# Side-chain substitutions in a minibinder against a CheW-like domain

The binder covered a surface of a CheW-like domain-containing protein from Haliea sp. in which hydrophobic side chains on neighbouring strands were bordered by glycine-containing loops and by the C-terminal stretch of the chain. The binder itself was a helical miniprotein of 88 residues.

Target sequence: MPAALDALASLRERWRASATPVPVVAPVPTPWRGVRVRLAETWQLFPQSALDAVIPCPAVSRIPGTRPFVMGVASWQGGLIPVLSGECLFGLADAPGPARGYALVVRRRGFHFALTTAELRGPLTLAEEAFTESIPPTAPRAEWCSGSVEFGGQVLAVVDIDRLLSDPRLSDTVLPRPCSEESLS

Starting binder sequence: SLSEEEEMEIAKKYSEKFIELLEKNGYEELAEEFKEMIKENPEAYKDVSDNYEIYKVLPGDEEDEEKKRRILKSLVKIVKEHLKKKKQ

In silico complex, binder last:
């Protein structure tokens, strides 16, 4: 333990000594990509990095008695995945509408599911300064959003997929904690 | 995001939970089929684990055990049909 910490400190020291000086300036903007998603009548922005795929909404096999946002199960890449209604999950409808258009496949933090959308539009590439931390108070599931962007005369709330996946309504039913965390109990 | 190793560890855990669930509910034949699939190809853990993810989502935190059994029965029917189609 102490020897490992000394080794890390030594590596950082040698790195600093050999590196070109970096000016102390404001952070360089990093491009960000997102997909514009309509859920019911509301447009939001989903990070493209959080999406495993965008697919035509698959044929869904319905299972009676499931939770309101569960549409059923579908075939995807040789396996099965649950299909969830985006508008229901975001509190914009009490029951799923017809499975149409495109769905967002999320494979992250042990989750693997398809989320239906009412409409999907191609990616936006944005600089960091395009974002504000304010979120419209009318944004659906504002607690899942990290900020907003103005585009085309509209303010788009930006969904933070990790906050969505951490919500007890979803995480308690699908994803346990990472294995290292579970081993501590 | 999770590493590939962490994703596989979760897949193994979920697969074992689903197999246990099947055995506890009288679906021993399907449970054995999944065990054989995993033995033949460890990548099958990913496919088997998806069924547990589906099962967890379907009833949620429902305490009604009879409702959960009915949901599992419906899921098992879909899983069996899916496996037949894969073999074609």
């Amino acid at each position: 333990m102490p020897a490992a910490l000394d080794a890390l400190a030594s590596l950082r020291e040698r790195w600093r000594a050999s590196a070109t000086p970096v000016p102390v300036v404001a952070p360089v903007p990093t491009p960000w990509r997102g997909v514009r998603v309509r859920l019911a009548e509301t447009w939001q922005l989903f990070p493209q990095s959080a999406l495993d795929a965008v697919i035509p909404c698959p044929a869904v096999s319905r299972i009676p008695g499931t939770r309101p946002f569960v549409m059923g199960v579908a075939s995807w890449q040789g396996g099965l995945i649950p299909v969830l209604s985006g508008e229901c999950l975001f509190g914009l409808a009490d029951a799923p509408g017809p499975a149409r258009g495109y769905a967002l496949v999320v494979r992250r933090r042990g989750f693997h599911f398809a989320l239906t959308t009412a409409e999907l539009r191609g990616p936006l590439t944005l600089a960091e300064e395009a974002f504000t931390e304010s979120i419209p108070p009318t944004a659906p599931r504002a607690e899942w959003c990290s900020g907003s962007v103005e585009f085309g005369g509209q303010v788009l709330a930006v969904v933070d997929i990790d906050r969505l996946l951490s919500d007890p309504r979803l995480s308690d039913t699908v994803l346990p904690r990472p294995c290292s965390e579970e081993s501590l109990s | 995001s999770l590493s590939e190793e962490e994703e596989m560890e979760i897949a193994k855990k979920y697969s074992e939970k689903f197999i246990e669930l099947l055995e506890k509910n009288g679906y021993e034949e399907l449970a054995e089929e999944f065990k054989e699939m995993i033995k033949e190809n460890p990548e099958a853990y990913k496919d088997v684990s998806d069924n547990y993810e589906i099962y967890k989502v379907l009833p949620g935190d429902e305490e009604d055990e009879e409702k959960k059994r009915r949901i599992l029965k419906s899921l098992v029917k879909i899983v069996k049909e899916h496996l037949k189609k894969k073999k074609q």

At the outset, the binder's third and fourth helices lay across target Ile63, Val73, Leu80 and Pro82, while its first helix reached target Cys179 and Glu182. Every structure and binding outcome described here came from computation rather than experiment. A script chose the substitutions and made each mutant from the running best, the most favourable design up to that point.

## 1. Gly60 to Gln

Binder Gly60, in a loop that grazed target Arg67 and Thr173, became glutamine. There was reason to expect weaker binding, and the starting design remained the running best. The mutant could not be placed reliably on the target, so no contacts explained the result. The loop may have needed the backbone freedom of glycine.

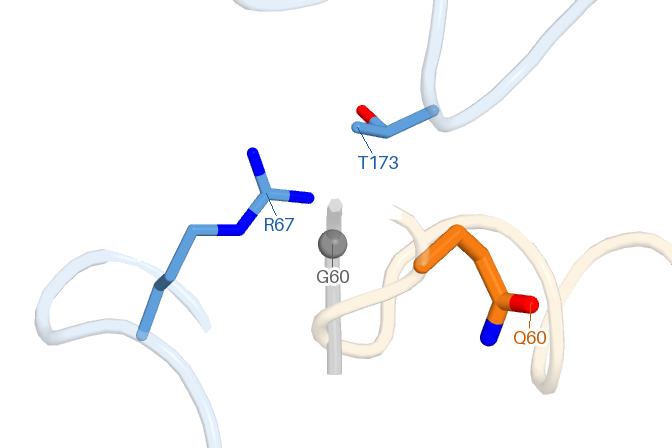
Gly60 to Gln near target Arg67 and Thr173, with the old residue in gray, the new side chain in orange and target residues in blue. Each close-up shows one of several predicted models, with close polar atoms joined by dashes; some don't hold up in repeat predictions, and the text doesn't count them.

## 2. Tyr14 to Arg

In the binder's first helix, Tyr14, which made only glancing contact with target Gly110, Leu175 and Pro176, was replaced by arginine. Given this substitution, the model predicted improved binding, and the mutant became the running best. Arg14 lay against target Gly110 and hydrogen-bonded to its backbone, while binder Ile10 settled against target Pro176. The long, hydrogen-donating side chain probably anchored a helix that tyrosine had held only loosely.

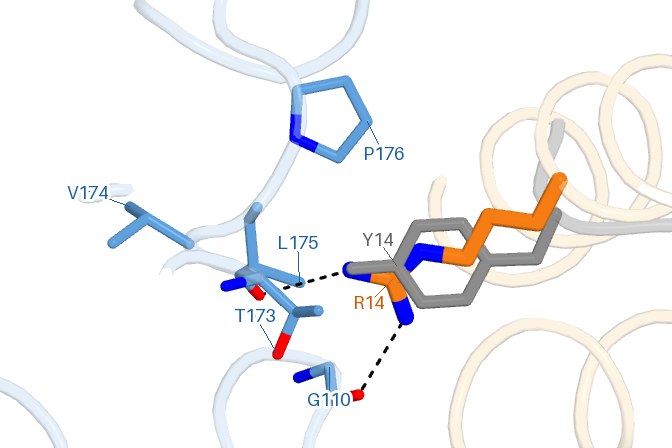
Tyr14 to Arg, shown with target Gly110, Leu175 and Pro176.

## 3. Lys13 to Arg

The neighbouring binder residue, Lys13, which by now just brushed target Pro178, was changed to arginine. The modelled complex seemed about as tightly bound, and the substitution was not kept. Arg13 formed a salt bridge with target Glu182, but the binder shifted, losing the packing of Arg14 against target Gly110 and of Ile71 against target Gly65. The gain and losses may have cancelled.

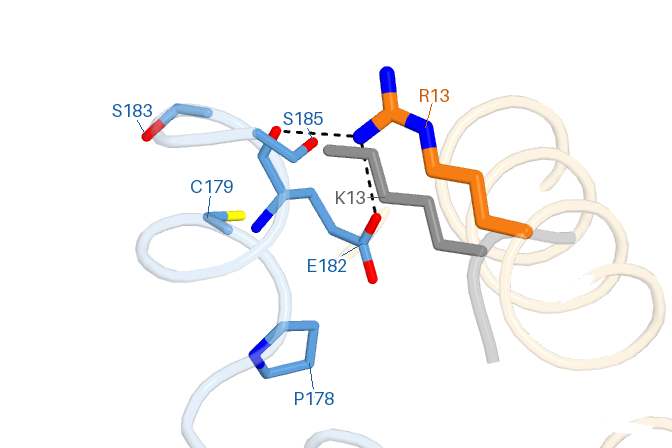
Lys13 to Arg, with target Pro178, Cys179 and Glu182.

## 4. Leu2 to Phe

Leu2, in the binder's N-terminal loop, had no persistent contact with the target and was replaced by phenylalanine. Binding was expected to be neither stronger nor weaker, so the running best stood. The ring rested on target Arg109, while binder Ile10 left target Pro176, apparently trading one peripheral contact for another.

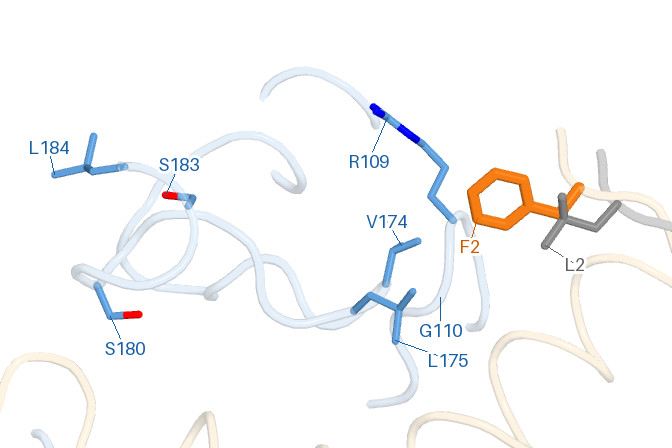
Leu2 to Phe, with target Arg109, Gly110 and Leu175.

## 5. Arg14 to Leu

Binder Arg14, hydrogen-bonded to the backbone of target Gly110, was next changed to leucine. The model predicted diminished binding, and arginine was retained. Leu14 lay against target Leu175 instead. Its side chain could not donate a hydrogen bond, and together with the tyrosine result this suggested that reaching the target backbone was worth more here than hydrophobic contact.

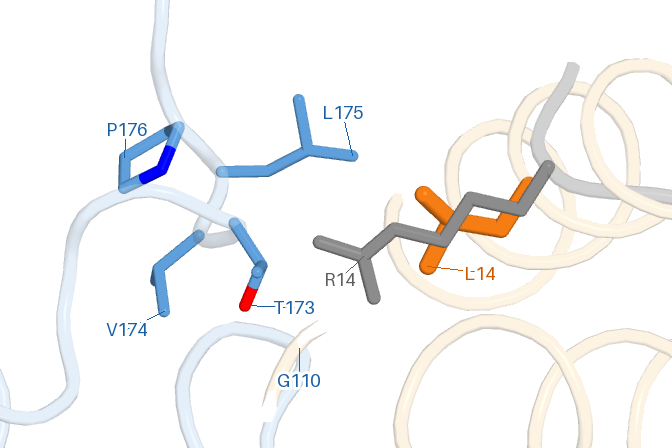
Arg14 to Leu, with target Gly110 and Leu175.

## 6. Asp50 to Gln

Asp50, in the binder's third helix, formed a salt bridge with target Arg107 and a hydrogen bond with target His112. With glutamine in its place, the modelled complex seemed far more tightly bound, and this mutant became the running best. Gln50 gave up the salt bridge and hydrogen-bonded to the backbones of target Leu80 and His112. Longer than aspartate, and able both to donate and to accept hydrogen bonds, glutamine probably matched these backbone groups without the cost of shielding a charge from water.

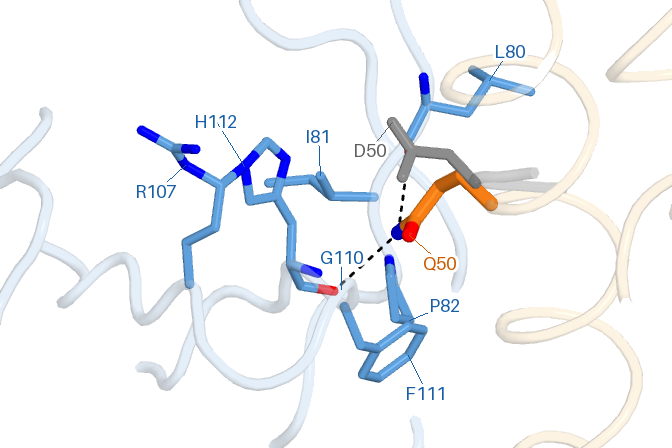
Asp50 to Gln, among target Leu80, Arg107 and His112.

## 7. Ile54 to His and Leu58 to Val

Two residues of the binder's third helix changed together. Ile54, seated on target Val73, Leu80, Ile81 and Pro82, became histidine. Leu58, which touched target Ile63 and Thr66 and shared a backbone hydrogen bond with target Arg67, became valine. There was reason to expect much weaker binding, and both were discarded.

His54 kept the same neighbours and added a hydrogen bond to the backbone of target Leu80. Val58 kept its backbone bond but exchanged target Ile63 for Val70. A polar ring on a hydrophobic patch, or the shorter reach of valine, could have been responsible, but the two effects could not be separated.

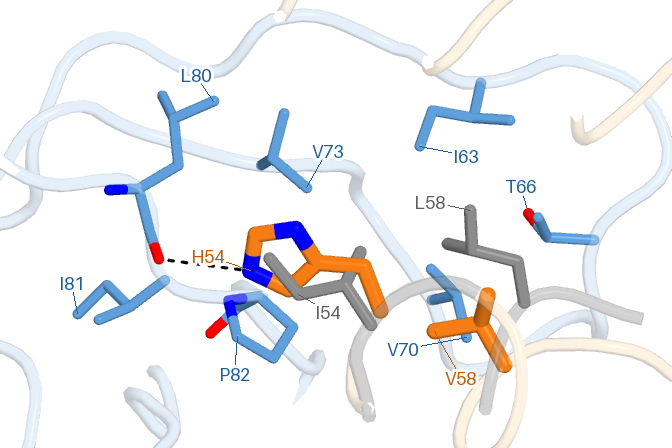
Ile54 to His and Leu58 to Val, with target Ile63, Val70, Val73 and Leu80.

## 8. Gln50 to Leu and Lys67 to Arg

Binder Gln50, bonded to the backbones of target Leu80 and His112, became leucine, while Lys67, resting on target Gly65 from the binder's fourth helix, became arginine. Given this pair, the model predicted diminished binding, and neither was kept. Leu50 merely leaned on target His112, and Arg67 hydrogen-bonded to the backbone of target Gly65. Loss of the glutamine's hydrogen bonds was a plausible cause, although neither substitution was tested alone.

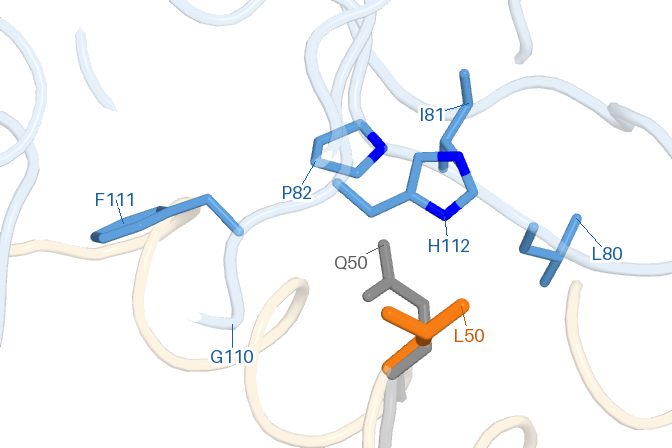
Gln50 to Leu, with target Leu80 and His112.

## 9. Leu58 to Tyr and His82 to Asn

Binder Leu58, lying against target Ile63 and Thr66, became tyrosine. In the binder's fourth helix, His82, which covered target Gly79 and Leu80 and bonded to the backbone of target Gly78, became asparagine. The predicted complex seemed far more loosely bound, leaving the running best unchanged.

Tyr58 lay against target Val70, Pro82 and Leu84, the binder shifted, and the backbone bond to target Arg67 disappeared. Asn82 kept the bond to target Gly78 and added one to target Ser75. The bulky tyrosine may have displaced its helix, though asparagine could also have contributed.

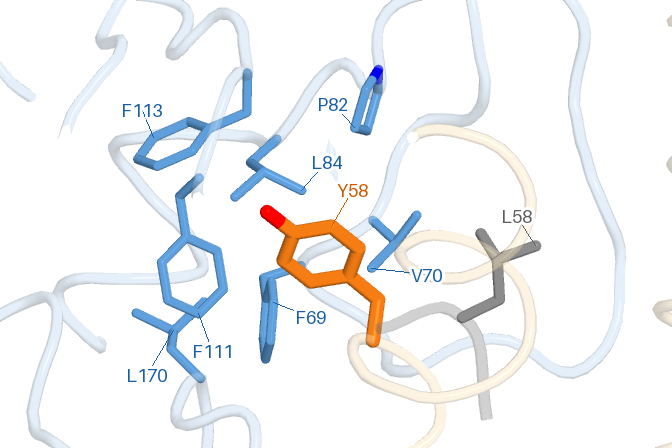
Leu58 to Tyr, with target Val70, Pro82 and Leu84.

## 10. Lys56 to Leu

Lys56, in the binder's third helix, rested against target Thr173 and was changed to leucine. Much weaker binding was expected, so lysine stayed. Leu56 still touched the same threonine, and the local contacts did not explain so large a change. The effect may have been indirect, since binder Arg14 lost its hydrogen bond to target Gly110 and binder Glu53 parted from target Phe111.

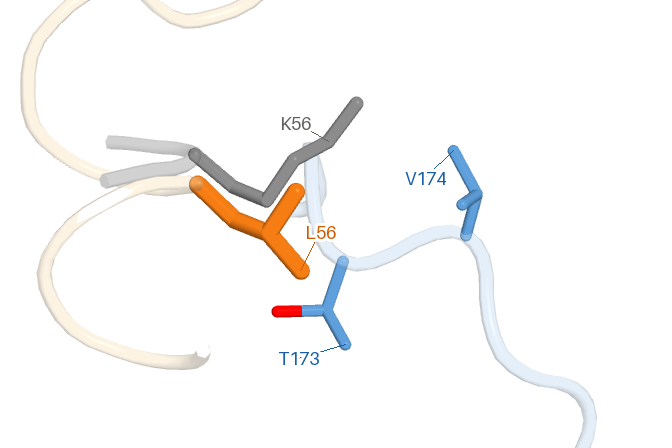
Lys56 to Leu, beside target Thr173 and Val174.

## 11. Lys86 to Glu

Near the end of the binder's fourth helix, Lys86, hydrogen-bonded to the backbone of target Gly78, became glutamate. The model predicted essentially unaltered binding, and the substitution was not carried forward. The hydrogen bond was lost, but binder Glu86 and His82 both lay against that glycine. Tolerance of a charge reversal suggested that this position contributed little.

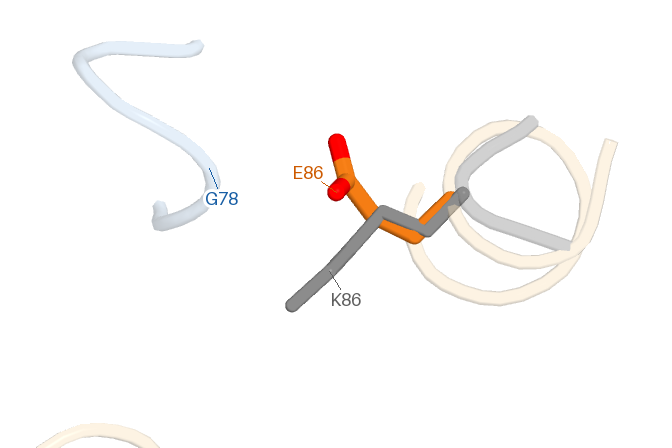
Lys86 to Glu, next to target Gly78.

## 12. Leu75 to Asn

Leu75, in the binder's fourth helix, only skimmed target Ile63 and Val73. With asparagine there, the modelled complex seemed far more loosely bound, and the mutant was set aside. Asn75 did contact target Ile63, but binder Ile71 lost that residue, binder Ile78 lost target Leu80, and binder Lys56 lost target Thr173. An amide among hydrophobic side chains probably lacked hydrogen-bonding partners and disturbed the packing around it.

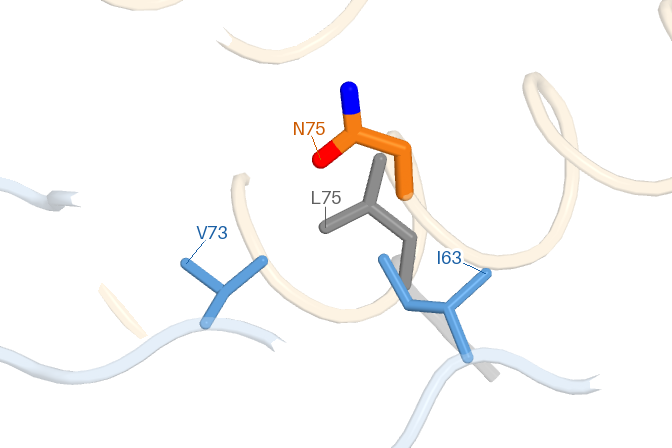
Leu75 to Asn, with target Ile63 and Val73.

## 13. Ile54 to Trp

Binder Ile54, on the patch formed by target Val73, Leu80, Ile81 and Pro82, was replaced by tryptophan. There was reason to expect much weaker binding, and isoleucine was retained. No dependable arrangement of the complex emerged, so new contacts could not be assigned. The indole ring was presumably too large for a site that isoleucine already filled.

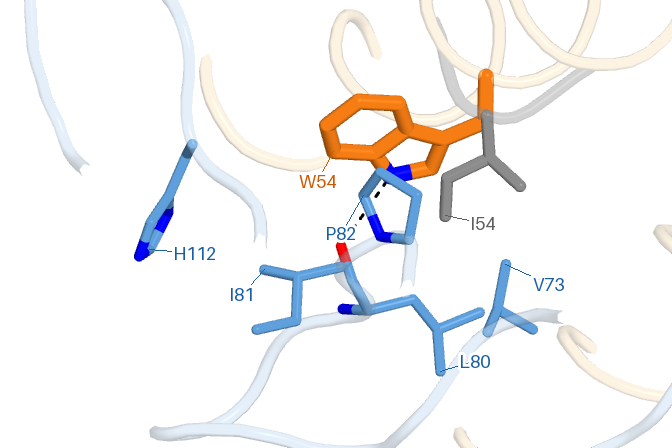
Ile54 to Trp, with target Val73, Leu80, Ile81 and Pro82.

## 14. Gly60 to Asn

Binder Gly60, still in marginal contact with target Arg67, was changed to asparagine. The model predicted greatly diminished binding, and glycine stayed. Asn60 was no more closely engaged, while binder Gln50 lost its bond to target Leu80, and binder Glu53 and Lys67 left target Phe111 and Gly65, respectively. As with glutamine, the added side chain may have opposed a loop conformation that positioned the flanking helices.

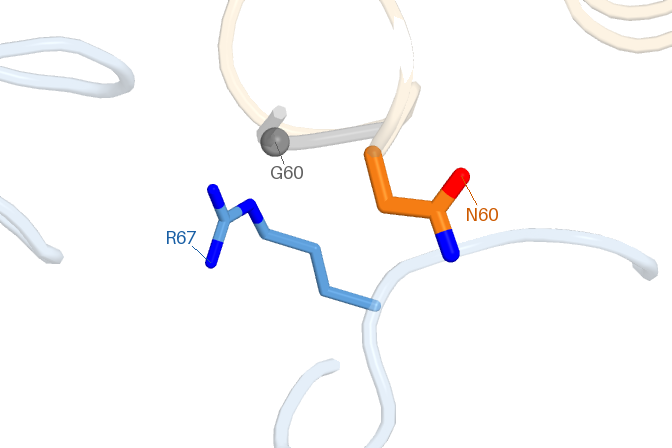
Gly60 to Asn, near target Arg67.

## 15. Ile78 to Phe

Ile78, in the binder's fourth helix, lay against target Ser61, Ile63 and Leu80. With phenylalanine substituted, the computed complex seemed far more loosely bound, and the change was dropped. Phe78 touched target Ser61 and Val73, while binder Ile54 lost target Val73 and binder Ile71 lost target Ile63. The rigid ring appeared to crowd its neighbours off the hydrophobic patch.

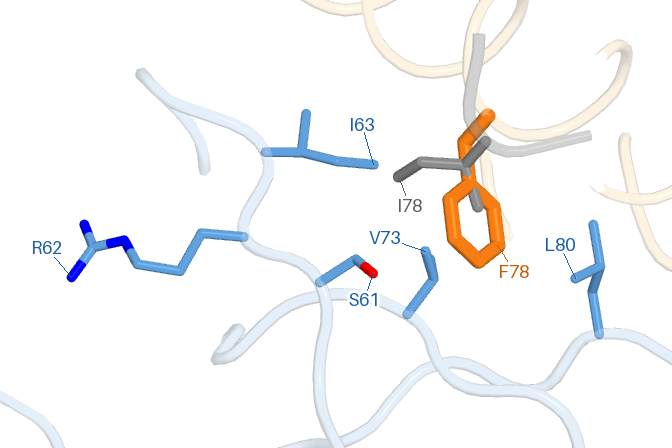
Ile78 to Phe, with target Ser61, Ile63, Val73 and Leu80.

## 16. Ile71 to Thr

In the same binder helix, Ile71, which covered target Ile63, Gly65 and Thr66, became threonine. Binding was expected to be much weaker, and the running best stood. Thr71 made only faint contact with target Ile63, Pro64 and Gly65. Although branched like isoleucine, threonine was probably too small and polar to hold this target loop.

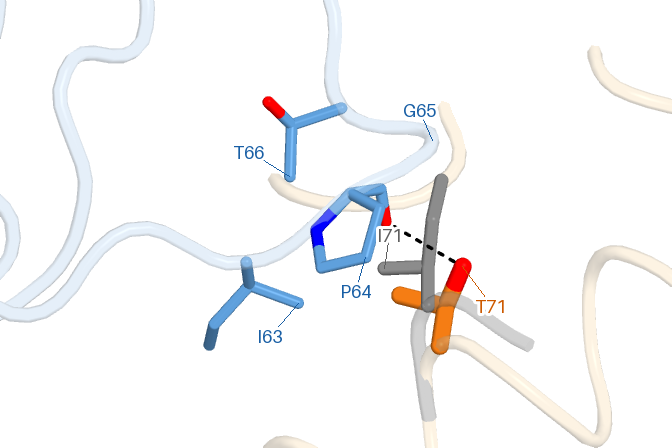
Ile71 to Thr, with target Ile63, Pro64, Gly65 and Thr66.

## 17. Val57 to Leu and Leu75 to Phe

Val57, in the binder's third helix, whose backbone hydrogen-bonded to target Arg67, became leucine. Binder Leu75, in slight contact with target Ile63 and Val73, became phenylalanine. Given both substitutions, the model predicted improved binding, and the mutant became the running best.

Leu57 reached target Phe69, Pro82 and Leu84, Phe75 settled on target Ile63 and Val73, and binder Lys13 met target Glu182. Fuller hydrophobic packing probably outweighed the losses, which included the bond from binder Arg14 to target Gly110. Neither substitution could be credited alone.

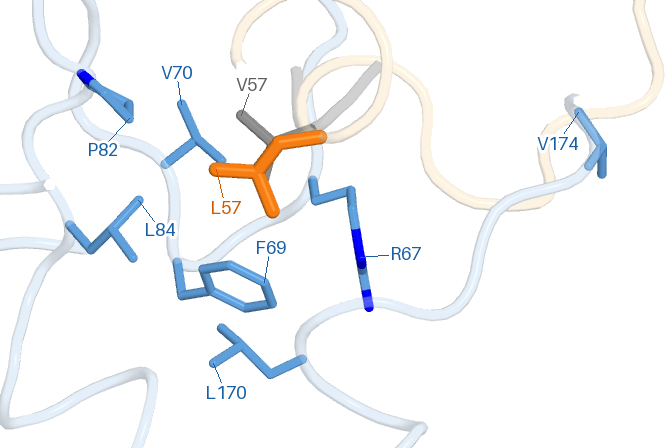
Val57 to Leu, with target Arg67, Phe69, Pro82 and Leu84.

## The resulting design and the target's preferences

The best design overall combined Tyr14 to Arg, Asp50 to Gln, Val57 to Leu and Leu75 to Phe. Its interface was modelled with confidence, and it was predicted to bind far better than the starting design.

Final binder sequence: SLSEEEEMEIAKKRSEKFIELLEKNGYEELAEEFKEMIKENPEAYKDVSQNYEIYKLLPGDEEDEEKKRRILKSFVKIVKEHLKKKKQ

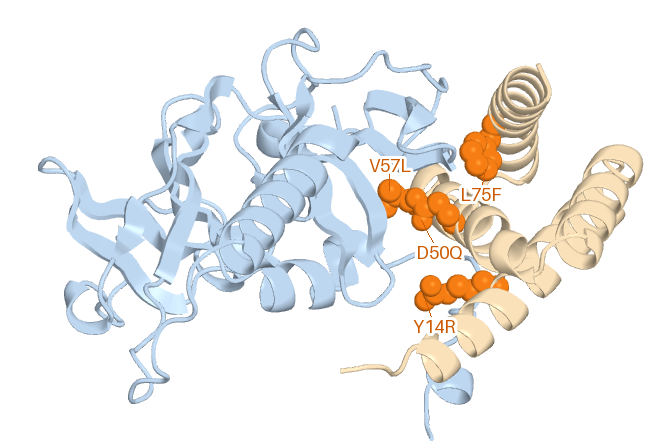
The whole final complex, with the target in pale blue, the binder in pale orange and the side chains that differ from the start as orange spheres.

The predictions favoured a binder whose third and fourth helices presented a closely fitted hydrophobic face to target Ile63, Val73, Leu80 and Pro82. Aliphatic side chains suited binder positions 54, 58, 71 and 78, with leucine at 58 and isoleucine at the others, although position 58 was varied only in pairs. Added bulk was favoured where packing had been sparse, as with binder Leu57 and Phe75 together.

Around this face, the predictions favoured a neutral amide at binder position 50 to bond with the target backbone, along with lysine at 56 and glycine at 60. Binder Arg14 helped when introduced, though its hydrogen bond did not persist, and binder His82 supplied hydrogen bonds to target Ser75 and Gly78. Binder positions 2, 13 and 86 were indifferent to the substitutions tried. The predictions argued against large rings at binder positions 54 and 78, small polar residues at 71 and 75, and replacement of the loop glycine.